# Substitutions in an antibody Fv against a YlbF family regulator

Target, a YlbF family regulator from Coprobacillaceae: MNEKIDNLVCAIKEDQRYINFIEASKLLEREDVHQLLIQYQTVLSKLNELKQFDQYIDNSKIRKELKDIKMQMASDDIIQNYYQCYHELNDLLAHVTHIVFNGISDSLDMTGINL

Starting Fv: VH: QVQLPESGPRLVKPSETLSLTCSVSGESITSGDYEWTWIRQHPGKGLEWIGNIDKNGMTFYSPSLKTRLTISIDTSKNQFYLRLNSATAADTAVYYCARLGPVDPSKPFKDFGMDVWGQGTTVTVSS VL: DIVMTQSPLSLPVTPGEPASISCRSSQSLQPYKDLYLLDWYLQKPGQSPQLLIYLASNRASGVPDRFSGSGSGTYFTLKISRVEAEDVGVYYCMQGWIDPLTFGQGTKVEIK

Numbering is sequential along each chain. Binder residues are labelled heavy or light; all others belong to the target.

The site is mostly helical, running from Leu47 to His87. Heavy CDR-H2 lies around Asp54, two binder carboxylates pair with Arg63, and light CDR-L3 meets Lys64 and Lys67. Light CDR-L1 covers Met71, while heavy CDR-H3 reaches from Lys70 to His87. All structures and binding effects here are computed, not measured.

Each step modifies the incumbent, the best design so far, and only improvements are carried forward.

## Step 1: heavy V103I, light W97Y

Heavy Val103 grazes Lys70, and light Trp97 rests against Lys64. The variant should bind more tightly than the starting design, and becomes the incumbent.

Heavy Ile103 packs against Lys67, Lys70 and Met71, while light Tyr97 hydrogen-bonds to Lys64 and Asp68. Better packing and a hydroxyl suited to charged neighbours may both contribute.

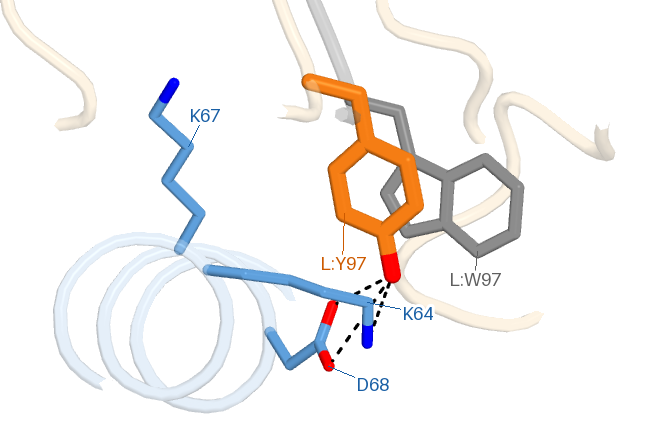
Light W97Y beside Lys64, Lys67 and Asp68, with the old side chain gray, the new one orange and target residues blue. In every panel, a dashed line is a polar contact in that particular model; the discussion ignores those that don't recur across predictions.

## Step 2: light P31N, light D99W

Light Pro31 lies against Asp68 and Met71; light Asp99 touches Ser60 and forms a salt bridge with Arg63. Relative to the incumbent, the pair is predicted to make a far poorer binder.

Light Asn31 keeps both contacts and hydrogen-bonds to Asp68, but light Trp99 finds no stable partner. The lost salt bridge is the likeliest cost.

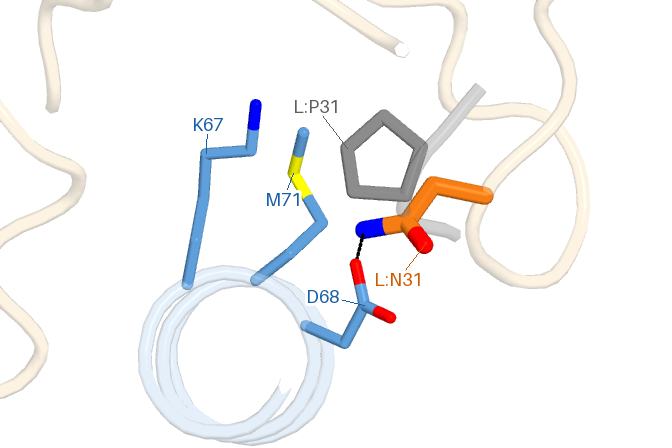
Light P31N beside Lys67, Asp68 and Met71.

## Step 3: heavy N56W, heavy S106D, light Y97D

Heavy Asn56 brushes Lys51, heavy Ser106 touches Tyr83, and light Tyr97 bridges Lys64 and Asp68. For predicted binding, the set is detrimental.

Heavy Trp56 stays peripheral, and heavy Asp106 adds hydrogen bonds to His87. Light Asp97 pairs with Lys64 but gives up the ring's packing and the Asp68 contact, which may outweigh these gains.

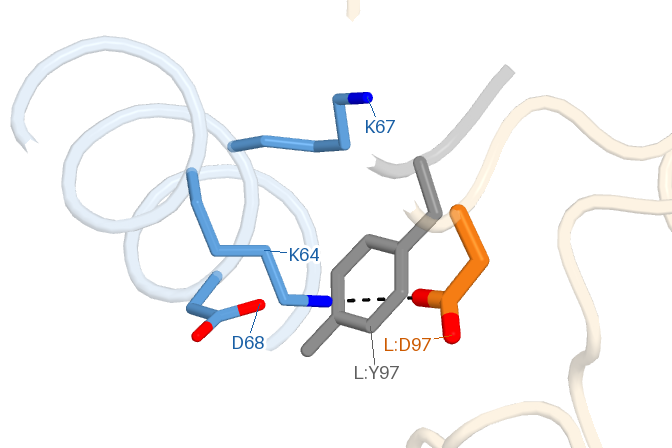
Light Y97D with Lys64, Lys67 and Asp68.

## Step 4: heavy E35Q, light Y97K

Heavy Glu35 forms a salt bridge with Arg63, and light Tyr97 hydrogen-bonds to Lys64 and Asp68. The variant is expected to bind far less tightly than the incumbent.

Heavy Gln35 scarcely reaches Arg63, and light Lys97 only skims Lys67 and Asp68. New salt bridges elsewhere, to Lys67 and Lys70, apparently cannot replace what is lost.

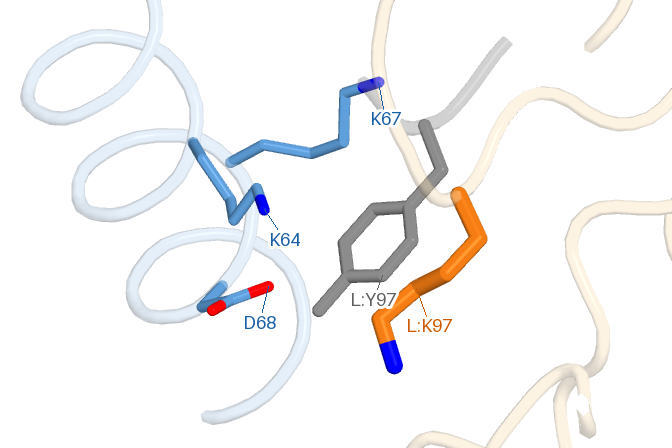
Light Y97K with Lys64, Lys67 and Asp68.

## Step 5: light L35M, light L37M, light Y97R

Light Leu35 contacts Met71, light Leu37 grazes Lys67, and light Tyr97 spans Lys64 and Asp68. Relative to the incumbent, the modelled result is a poorer binder.

Both methionines touch Met71. Light Arg97 pairs with Asp68 but brings positive charge close to Lys64, suggesting that this mixed patch suits a neutral side chain.

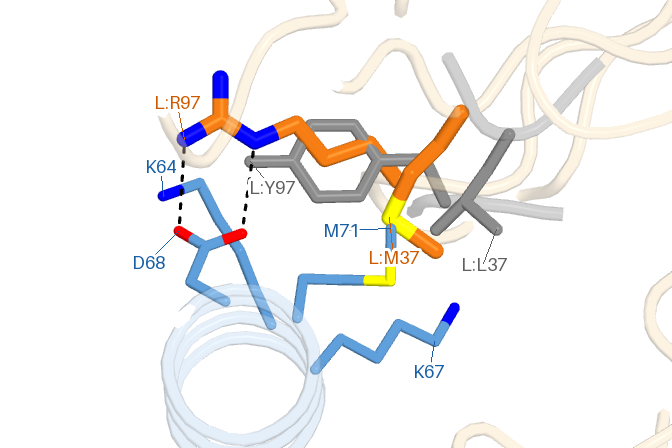
Light Y97R and light L37M with Lys64, Lys67, Asp68 and Met71.

## Step 6: light L35Y, light L101Y

Light Leu35 sits against Met71, and light Leu101 just reaches Lys67. For computed binding, the pair is about neutral, so the incumbent stays.

Light Tyr35 keeps the Met71 contact, and light Tyr101 hydrogen-bonds to Arg63 and Lys67. The contacts do not explain why these extra bonds bring no gain.

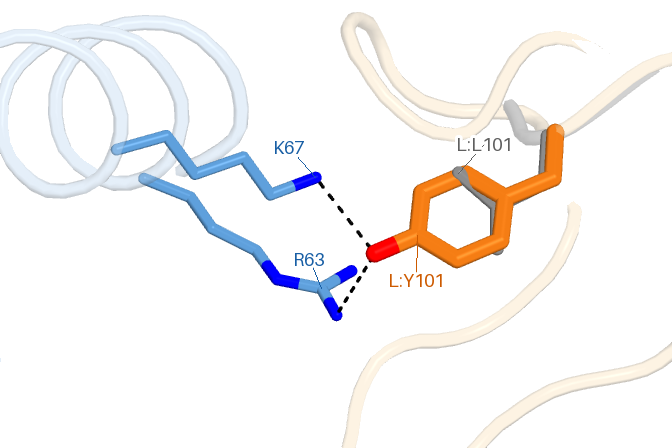
Light L101Y beside Arg63 and Lys67.

## Step 7: heavy L100G, heavy F112L, light L35Y

Heavy Leu100 has no lasting target contact; heavy Phe112 and light Leu35 both touch Met71. The variant is predicted to bind more tightly, and all three substitutions enter the incumbent.

Neither new heavy residue holds a target contact, and light Tyr35 remains on Met71. Elsewhere, heavy Phe109 reaches Met71, heavy Phe60 meets Leu47, and heavy Asn52 hydrogen-bonds to Arg63. Smaller CDR-H3 side chains may let the loops settle differently, though no substitution is tested alone.

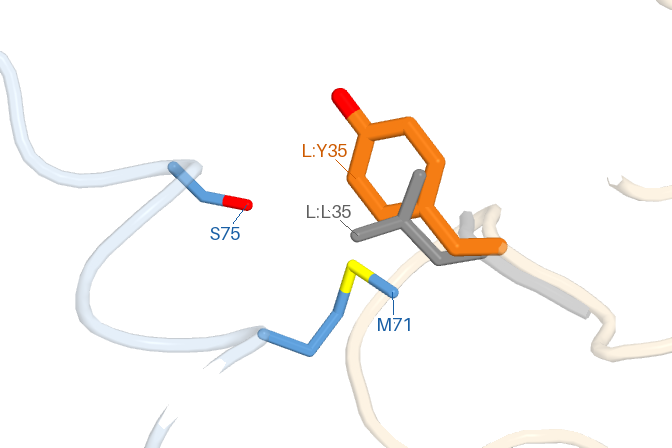
Light L35Y beside Met71 and Ser75.

## Step 8: heavy T59A, light P31A

Heavy Thr59 hydrogen-bonds to Asp54 through its side chain, and to Asp54 and Asn59 through its backbone. Light Pro31 touches Asp68 and Met71. Relative to the incumbent, the alanines are expected to make a poorer binder.

Heavy Ala59 loses those bonds, and light Ala31 retains only Met71. The missing hydroxyl and reduced packing are both plausible causes.

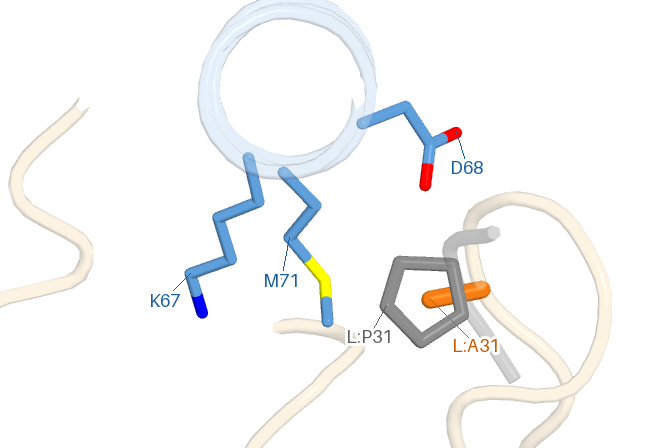
Light P31A with Lys67, Asp68 and Met71.

## Step 9: heavy T59N, heavy P105D, light I98E

Heavy Thr59 bonds to Asp54 and Asn59, and light Ile98 touches Lys64. Heavy Pro105 nestles against Lys70 and Met73, its backbone bonded to Gln80. For predicted binding, the set is strongly detrimental.

Light Glu98 gains a salt bridge to Lys64, but heavy Asn59 loses the hydrogen bonds, and heavy Asp105 contacts His87 instead. Heavy Ile103 also leaves Lys67 and Lys70, so the charge may displace CDR-H3.

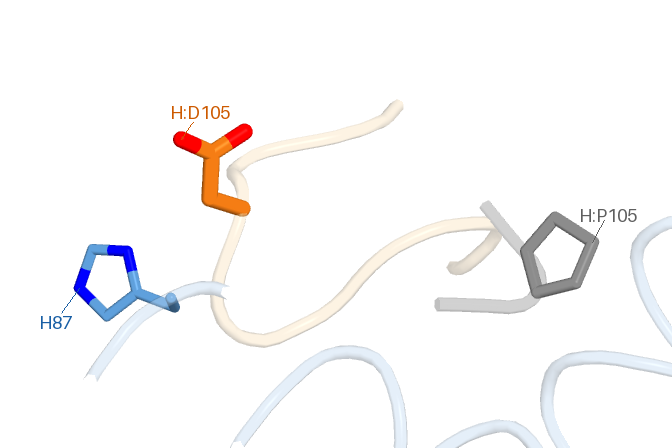
Heavy P105D near His87, with the old binder laid onto the new pose.

## Step 10: heavy Y61G, light Y32F

Heavy Tyr61 touches Gln55; light Tyr32 covers Met71, Gln72 and Ser75. The variant is expected to bind about as well as the incumbent, which stays.

Heavy Gly61 loses its contact, while light Phe32 preserves the packing. Both that Gln55 contact and the light Tyr32 hydroxyl appear dispensable.

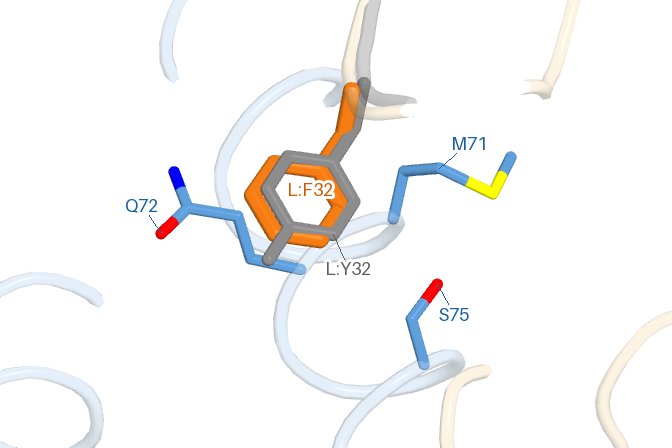
Light Y32F with Met71, Gln72 and Ser75.

## Step 11: heavy Y61N, light Y32N, light D99S

Heavy Tyr61 meets Gln55, light Tyr32 covers the Met71 patch, and light Asp99 pairs with Arg63. Relative to the incumbent, the prediction is a far poorer binder.

The variant cannot be placed reliably on the target, so its contacts are unknown. Removing both the light-chain ring and an Arg63 partner is a plausible explanation.

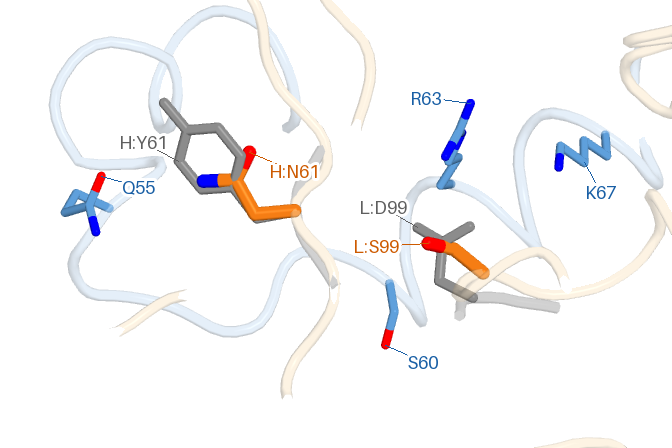
Light D99S and heavy Y61N laid onto the earlier design's pose, with Gln55, Ser60, Arg63 and Lys67.

## Step 12: heavy T59I, heavy S106T, light Y32E

Heavy Thr59 bonds to Asp54 and Asn59, heavy Ser106 touches Tyr83, and light Tyr32 lies across Met71, Gln72 and Ser75. For modelled binding, the set is detrimental.

Heavy Ile59 trades hydrogen bonds for packing against Tyr56, heavy Thr106 keeps Tyr83, and light Glu32 loses Ser75. The lost bonds and lost ring may share responsibility.

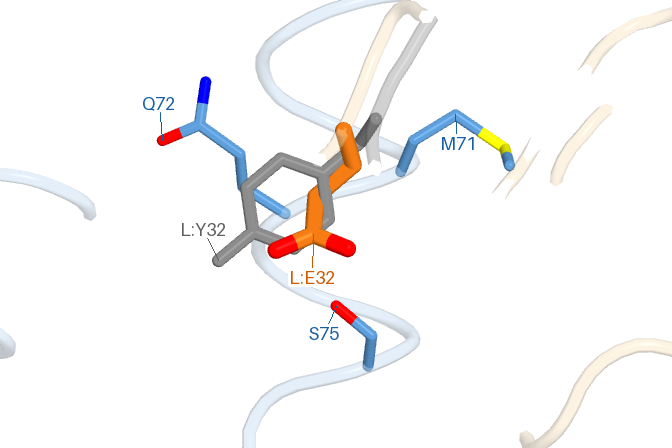
Light Y32E with Met71, Gln72 and Ser75.

## Step 13: heavy F60L, light L37P

Heavy Phe60 packs against Leu47, Asn59 and Arg63; light Leu37 skims Lys67 and Met71. The variant is predicted to bind far less tightly than the incumbent.

The pose shifts: heavy Leu60 meets Ser60, Arg63 and Lys64, light Pro37 holds no contact, and heavy Thr59 loses a bond to Asp54. Either the missing ring or proline's backbone constraint could be the cause.

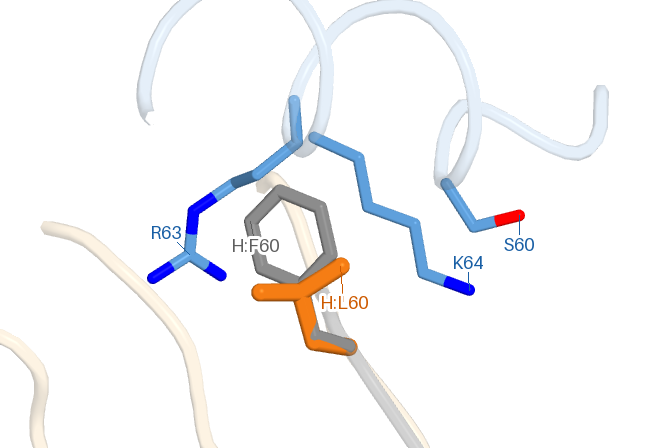
Heavy F60L with Ser60, Arg63 and Lys64, the old binder laid onto the new pose.

## Step 14: light P31N, light Y35A

Light Pro31 contacts Asp68 and, like light Tyr35, Met71. Relative to the incumbent, the pair is computed to make a poorer binder.

Light Asn31 keeps only Met71, which light Ala35 hardly reaches. Thinner packing around this hydrophobic side chain probably contributes.

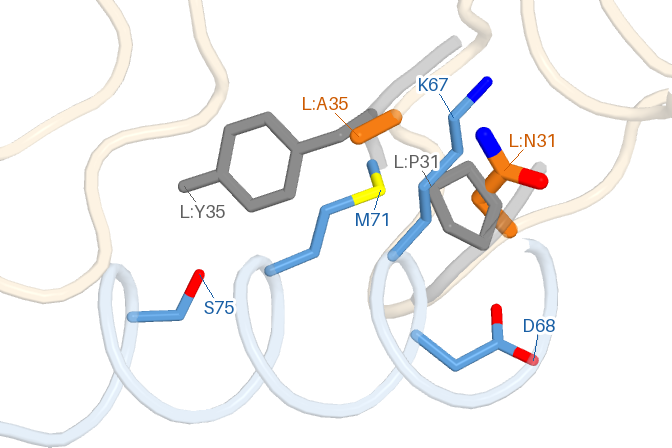
Light P31N and light Y35A with Lys67, Asp68, Met71 and Ser75.

## Step 15: heavy P105A, heavy F109I

Heavy Pro105 contacts Lys70, Met73 and Gln80; heavy Phe109 lies on Met71 and Ala74. For predicted binding, the pair is about neutral and is not kept.

Both replacements preserve those contacts, suggesting that other nonpolar side chains can serve here.

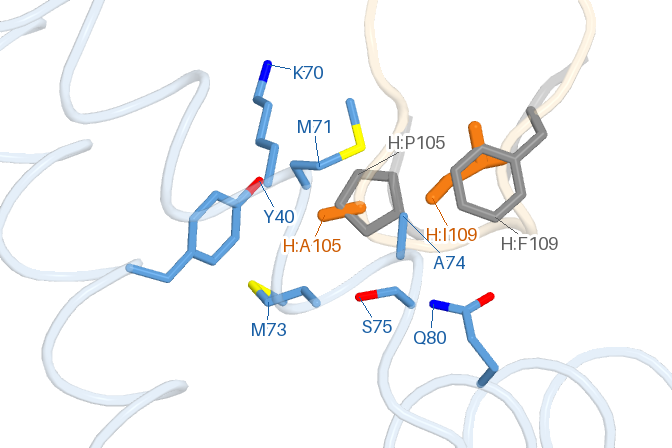
Heavy P105A and heavy F109I with target residues including Lys70, Met71, Met73, Ala74 and Gln80.

## The resulting design

The best design comes from step 7 and carries heavy L100G, V103I and F112L with light L35Y and W97Y. It is predicted to bind far better than the start, with moderate confidence in the modelled interface.

Final Fv: VH: QVQLPESGPRLVKPSETLSLTCSVSGESITSGDYEWTWIRQHPGKGLEWIGNIDKNGMTFYSPSLKTRLTISIDTSKNQFYLRLNSATAADTAVYYCARGGPIDPSKPFKDLGMDVWGQGTTVTVSS VL: DIVMTQSPLSLPVTPGEPASISCRSSQSLQPYKDYYLLDWYLQKPGQSPQLLIYLASNRASGVPDRFSGSGSGTYFTLKISRVEAEDVGVYYCMQGYIDPLTFGQGTKVEIK

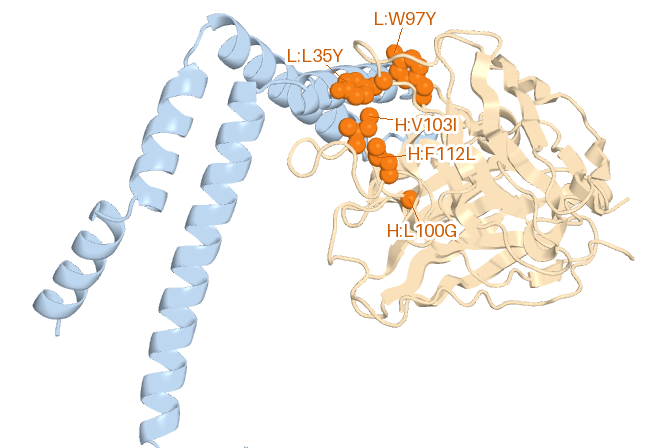
The whole final complex, target pale blue and binder pale orange, with side chains that differ from the start as orange spheres.

## What this target wants

Because substitutions always come in groups, preferences at single positions are inferences.

At Arg63, the predictions favor carboxylates at heavy 35 and light 99; every variant that removes one fares far worse. Nearby, they favor the hydroxyl of heavy Thr59 for Asp54 and the ring of heavy Phe60. Between Lys64 and Asp68, they favor tyrosine at light 97, which packs and hydrogen-bonds without adding charge.

Around Met71, they favor nonpolar coverage: isoleucine at heavy 103, proline at light 31, an aromatic at light 32, and bulky side chains at light 35 and heavy 109. Heavy 105 suits a small nonpolar residue, and smaller residues at heavy 100 and 112 accompany a gain.

The predictions argue against charge at light 32, light 97 or heavy 105, against proline at light 37, and against trading established packing for a new salt bridge.